Side-chain recognition between a minibinder and a Kribbella NlpC family hydrolase

The target is a cell wall-associated hydrolase of the NlpC family from Kribbella, possibly a single domain of the full protein.

Target sequence: MPTDHGGRLPGADEAVPRALRLVGSHGYYQLCARLAANIWGRPRAGYFSAAEQWRHMIATSQAHLRDRQPPTGALVFWDTGGPYGHVATYVGNGRIVSNDIGDSVPGEGGVYLVDFGVIESKWGATYLGWAPPSYPTT

The binder is a helical miniprotein of 74 residues.

Starting sequence: HVSREELRRIVERMIDLYMDGRGYELEALAKRELPGLSPELFEEVLAVLRAHVREGLTHEQVFERVRRVVRRMR

Structure prediction before any mutation:
């Protein structure tokens, strides 16, 4: 298992400010993969779900299984118990930018800056690991 | 069953939902419009959509492959 200590991915200097600027916006209900792609400058993810993206990262040897020290900018993934999973962007200092996690009512689709562990504690999700922001060219 | 023109509309919507990361809506669309599509056949449809992105299949190629999968639904 890799013992990465973090650091910053190439492009994090652009992606992290973009993520932070999106905090407080809405319109991302159940669109976690799209939010992560938008943070990394892509209009669309090219994966129909976070779970599919994670499987592709595994299949292409880009997944860092269960590593809780992602570099800044990394995509972090959870198994939510359903078929679609969840993905968020790690922005450093133990924090992630994620959709939905702070919604007062279902459907708000807000974007929130929260502690890395909140997806596990609030939703009961299982952390899977991290991957770089690898997207299809189309 | 579903007409060729109806299926073309459905496939175009599936491509869009796939690309947008809207898996819930993609599955709901399939259940609503293609109710005879088993979970196993739905996975085959997803594989075709994935090939659009990963292998560069044209929309027509996606349509024809999905049509072959759909012809096997009950």
């Amino acid at each position: 298992m890799p013992t990465d200590h973090g650091g910053r991915l190439p492009g994090a200097d652009e992606a992290v400010p973009r993520a932070l600027r999106l905090v407080g916006s809405h319109g991302y209900y159940q669109l976690c993969a799209r939010l992560a792609a938008n943070i990394w400058g892509r209009p669309r993810a090219g994966y129909f779900s976070a779970a599919e993206q994670w499987r592709h990262m595994i299949a292409t040897s880009q997944a860092h299984l269960r590593d809780r020290q992602p570099p800044t900018g990394a995509l972090v993934f959870w198994d939510t118990g359903g078929p679609y999973g969840h993905v968020a962007t790690y922005v450093g200092n133990g924090r992630i930018v994620s959709n939905d996690i702070g919604d007062s009512v279902p459907g708000e689709g807000g974007v929130y800056l929260v502690d890395f562990g909140v997806i596990e504690s609030k939703w009961g999700a299982t952390y899977l690991g991290w991957a770089p922001p690898s997207y299809p060219t189309t | 069953h579903v007409s060729r023109e109806e299926l073309r509309r459905i496939v175009e919507r599936m491509i869009d939902l796939y690309m947008d990361g809207r898996g819930y809506e993609l599955e709901a669309l399939a259940k609503r419009e293609l109710p005879g599509l088993s979970p196993e056949l739905f996975e085959e449809v997803l594989a075709v959509l994935r090939a659009h992105v990963r292998e560069g299949l044209t929309h027509e190629q996606v349509f024809e492959r999905v049509r072959r999968v759909v012809r096997r639904m009950r």

The site consists mostly of target loops, which carry Q30, L31, the stretch from R44 to F48, Y84 and P136, with R34, E52 and H56 supplied by helices. All structures and binding effects described here come from computation, and none is measured. Each step mutates the parent sequence, meaning the best design so far, and is judged against it. Mutations always refer to the binder.

The first step is R54E, in helix 3, where the arginine lies against target Y47 and H56 and forms a salt bridge with E52. Binding is computed to be essentially unaltered, and the parent stays. The glutamate puts a like charge near E52, and binder Y18 and G23 lose hydrogen bonds. New contacts may compensate, including a salt bridge from binder D20 to target R34.

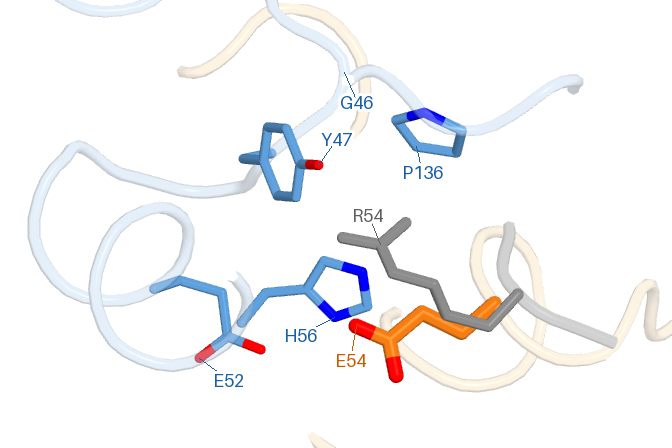
R54E near target Y47, E52 and H56, with the old side chain gray, the new one orange and target residues blue. These views use one predicted model apiece and draw its polar contacts as dashes; a bond that most other predictions lack is treated as absent in the text.

L26A shortens a helix 2 leucine that has no steady contact with the target. It yields a binder predicted to grip less firmly, and is dropped. The variant cannot be placed reliably on the target. The parent's contacts do not explain this, though the leucine may support the binder's own fold.

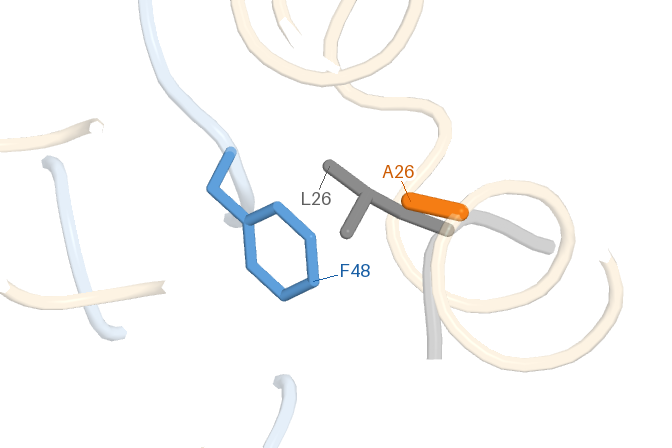
L26A beside target F48.

L26I+E27Y changes the same leucine along with its neighbor, which hydrogen-bonds to target Y84. The prediction is that binding goes down, so neither mutation is kept. No dependable bound structure emerges, and the step cannot separate the effect of branching at 26 from that of a ring at 27.

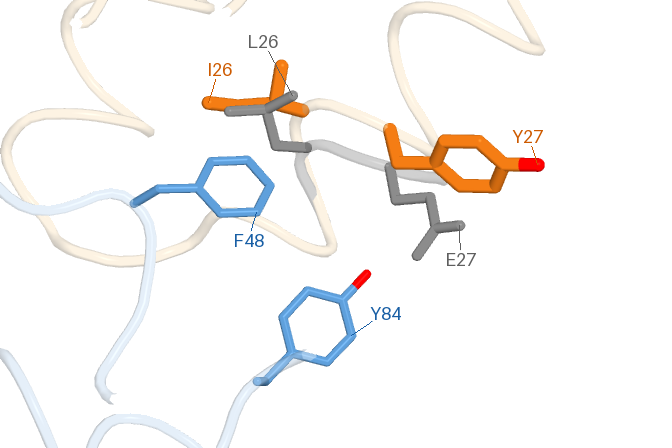
L26I+E27Y with target F48 and Y84.

Y24T+E27R replaces a helix 2 tyrosine resting on target Q30 and Y84, together with the glutamate bonded to Y84. If the pair goes ahead, the parent is expected to remain the better binder, so it is set aside. The binding geometry becomes uncertain, and either the branched threonine or the charge reversal could be responsible.

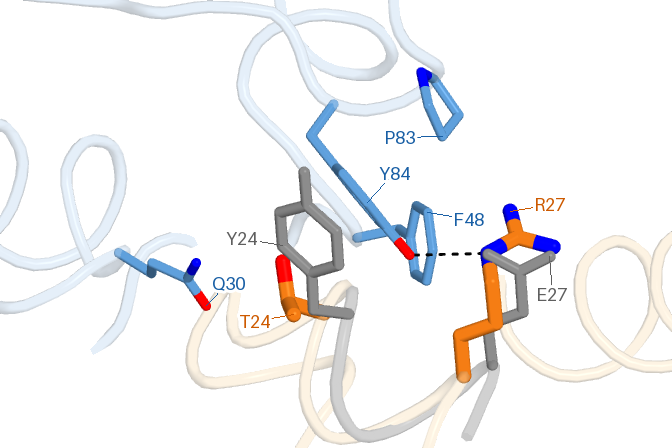
Y24T+E27R with target Q30, F48 and Y84.

M19E alters a helix 1 methionine that touches target R44 and G46 and makes backbone hydrogen bonds with A45 and G46. The variant's predicted affinity probably stays level with that of the parent, which is retained. The glutamate forms a salt bridge with R44 and keeps the G46 bond but loses the one to A45, while binder D20 reaches target R34. Gains and losses may simply cancel.

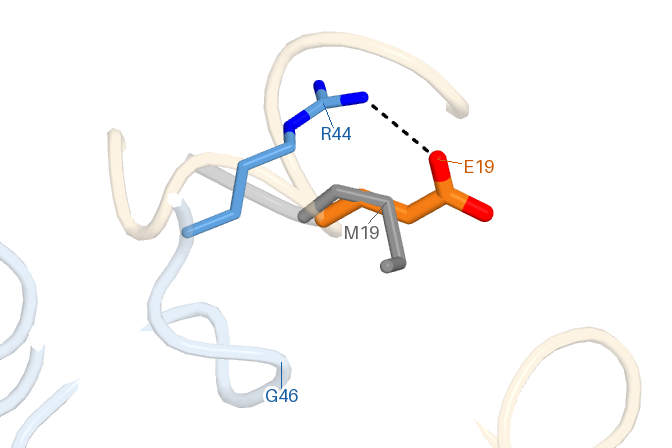
M19E beside target R44 and G46.

Y18Q+E27Y again removes the glutamate bonded to Y84, along with a helix 1 tyrosine that lies against target F48 and E52 and hydrogen-bonds to the latter. The computed result is weaker binding, and the pair is discarded. The model finds no trustworthy arrangement. Losing aromatic contact with F48 is a plausible cause, but E27Y also appears in an earlier unfavorable pair.

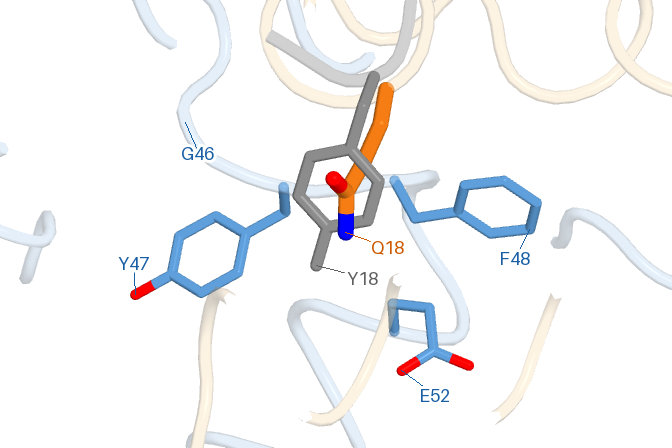
Y18Q among target G46, Y47, F48 and E52.

D16T replaces a helix 1 aspartate that forms a salt bridge with target R44. The resulting binder is predicted to hold the target less firmly and is not kept. Its position on the target is unresolved. A neutral threonine cannot supply the charge pair, which suggests that this bridge helps anchor the helix.

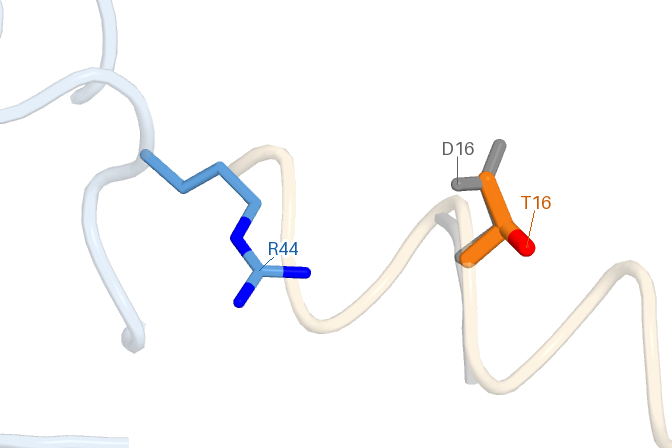
D16T beside target R44.

Y24A, made alone, trims the tyrosine on target Q30 and Y84 to a methyl group. Here the prediction is that binding goes up sharply, and the variant becomes the parent. Alanine still touches Y84, and although binder Y18 loses its packing against E52, contacts appear elsewhere. Binder D20 pairs with target R34, L26 meets F48, and G21 makes a backbone hydrogen bond with Y47. The large ring probably kept the binder from settling against the loops.

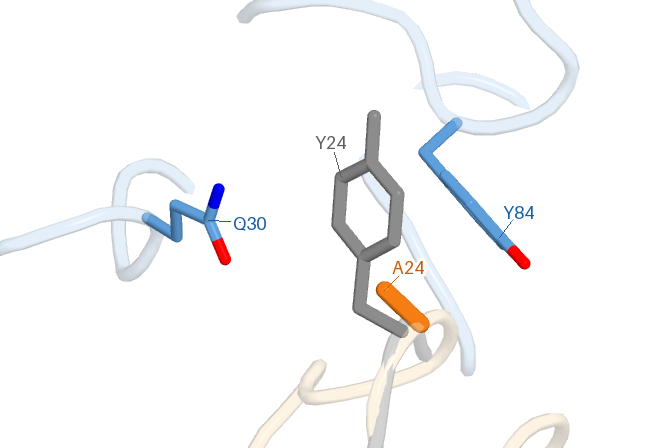
Y24A with target Q30 and Y84.

D16E lengthens the aspartate paired with target R44 by one methylene. With this mutation, the parent is expected to remain the better binder, and aspartate stays. The glutamate makes only marginal contact with R44. Taken with D16T, this suggests that the position needs both the negative charge and the shorter reach.

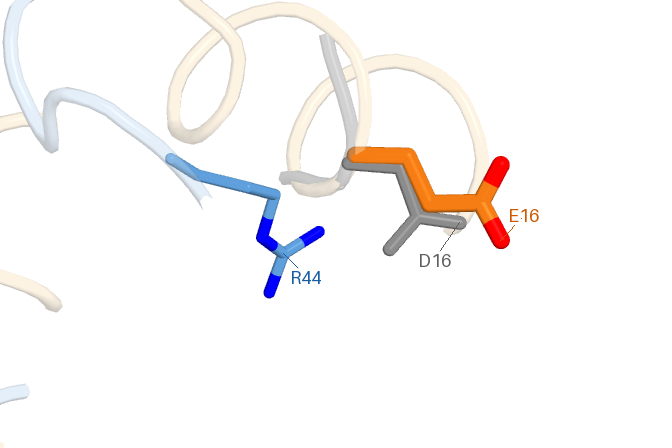
D16E beside target R44.

M19I changes the methionine that lies along target R44 and bonds through its backbone to A45 and G46. Predicted affinity sinks far below the parent's, and the mutation is rejected. Isoleucine retains the same contacts, so they do not explain the loss. Unlike methionine and glutamate, it branches next to the backbone, which may strain this end of the helix.

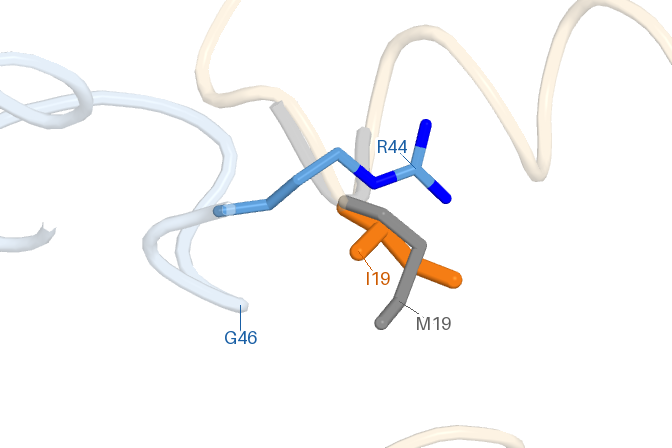
M19I beside target R44 and G46.

E27S shortens the helix 2 glutamate that hydrogen-bonds to target Y84. Binding is computed to be tighter, and the mutation joins Y24A in the parent. Serine keeps the hydrogen bond. A small neutral hydroxyl may provide it at less cost than a flexible, charged side chain that must be ordered and partly stripped of water.

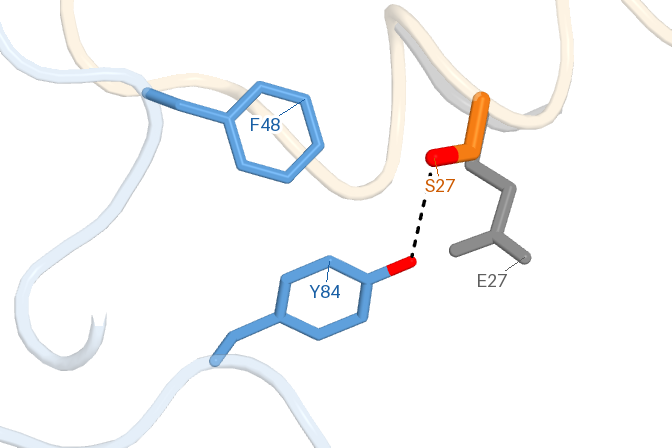
E27S with target F48 and Y84.

A24L+R54E enlarges the alanine on target Y84 and reverses the charge of the arginine that pairs with E52 and hydrogen-bonds to H56. The pair yields a binder predicted to grip far less firmly, and is dropped. No reliable complex is obtained. R54E was tolerated in the starting sequence, which points toward crowding by leucine, but the parent has since changed and both may contribute.

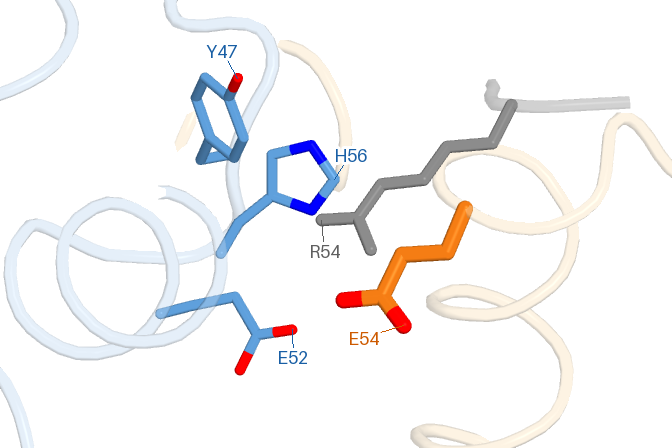
R54E near target Y47, E52 and H56.

M19Y puts an aromatic ring in place of the methionine alongside target R44. The prediction is that binding falls steeply, so the parent stands. The variant has no well-defined placement. A rigid ring may be hard to accommodate where the two backbones come close enough to hydrogen-bond.

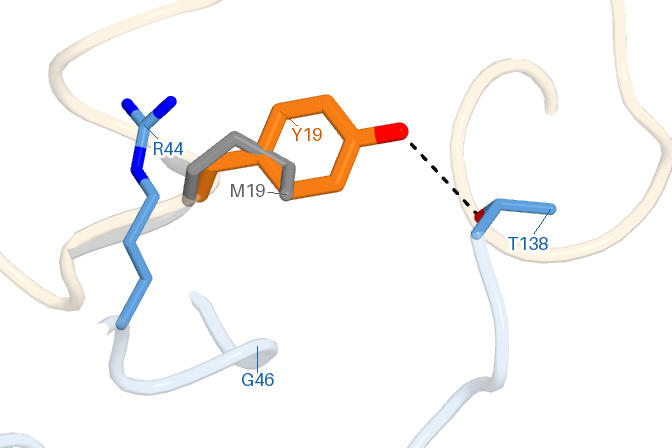
M19Y with target R44, G46 and T138.

A24I changes only the alanine that touches target Y84. If it goes ahead, the parent is expected to be much the better binder, so alanine stays. Isoleucine reaches both Q30 and Y84, and binder Y18 again lies against target E52, just as when tyrosine occupied position 24. Bulk here seems to restore the earlier, less favorable seating despite adding contact.

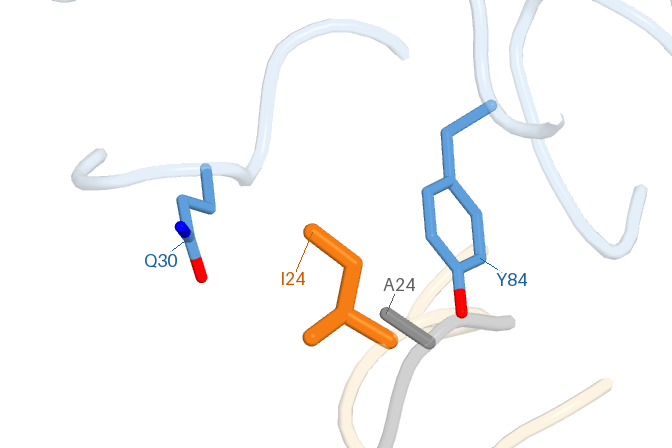
A24I with target Q30 and Y84.

L26I, now made alone, alters a leucine that in this parent rests on target F48. The variant's predicted affinity probably falls below the parent's, and leucine is retained. Isoleucine still meets F48, and binder Y18 gains contact with G46, so no lost interaction accounts for the result. With alanine also disfavored, leucine's particular shape may best suit the helix and its packing.

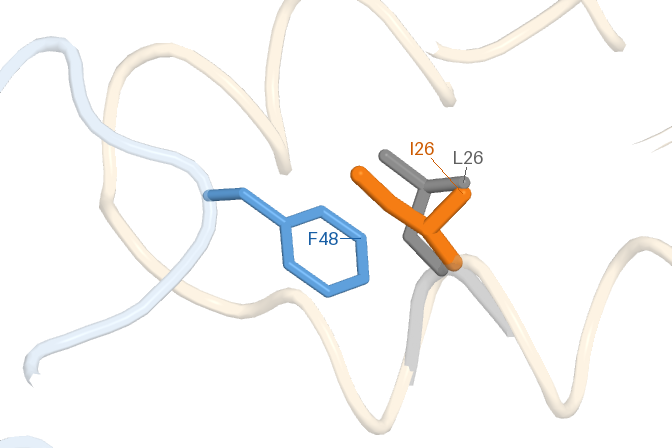
L26I beside target F48.

M19Q+R22Y changes the methionine along target R44 and a loop arginine that touches target L31 while sitting near the like charge of R34. Computed binding is much tighter, and both mutations enter the parent. Glutamine preserves the contacts of methionine, and tyrosine covers Q30 as well as L31. Binder D20 gains a salt bridge with target R44, and binder F42 meets F48. Relief of repulsion and broader packing are likely reasons, though the step isolates neither mutation.

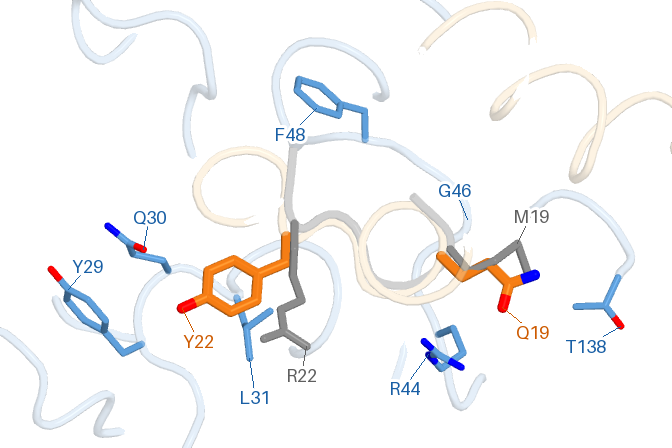
M19Q+R22Y with target Q30, L31, R44 and G46.

Q19A shortens the glutamine that lies on target R44 and bonds through its backbone to A45 and G46. It yields a binder predicted to grip about as firmly, and the parent keeps glutamine. Alanine maintains those contacts, while binder R54 gains one with target Y47. Position 19 thus appears to work mainly through its backbone, which hints that R22Y supplied much of the preceding gain.

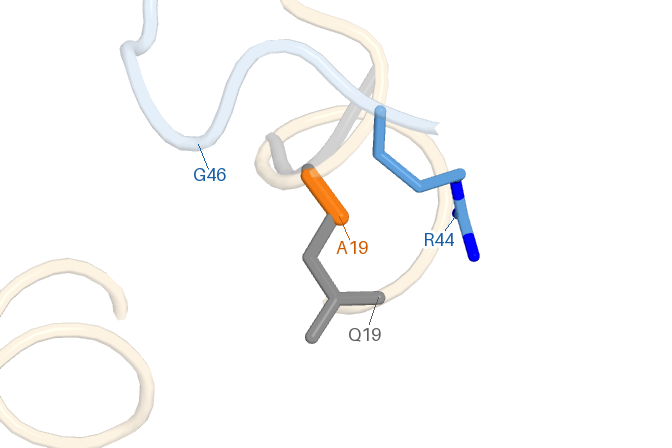
Q19A beside target R44 and G46.

The best design overall carries M19Q+R22Y+Y24A+E27S. It is predicted to bind far better than the starting sequence, with a confidently modelled interface.

Final sequence: HVSREELRRIVERMIDLYQDGYGAELSALAKRELPGLSPELFEEVLAVLRAHVREGLTHEQVFERVRRVVRRMR

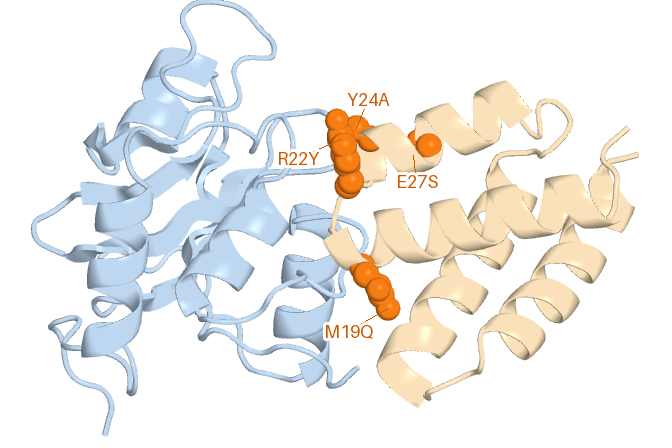
The final complex, with the target pale blue, the binder pale orange and side chains that differ from the start as orange spheres.

The predictions favor a binder that lays its backbone against the target loop from A45 to F48, using positions 19, 21 and 23. Acidic side chains meet the target's arginines, with D20 bridging R34 and R44, and position 16 preferring aspartate to glutamate or threonine. Binder Y18, L26, F42 and L46 surround target F48, with leucine favored over alanine or isoleucine at 26. Binder R50 and R54 pair with target E52, although the charge at 54 is dispensable in the starting sequence.

Facing target Y84, the predictions favor small residues, alanine at 24 and serine at 27. At 22, near the positive charge of target R34, they favor tyrosine over arginine, a change tested only alongside M19Q. Position 19 accepts methionine, glutamate, glutamine or alanine. The features to avoid are isoleucine or tyrosine at 19 and bulk at 24, where a larger side chain touches more of the target yet is predicted to bind much less well.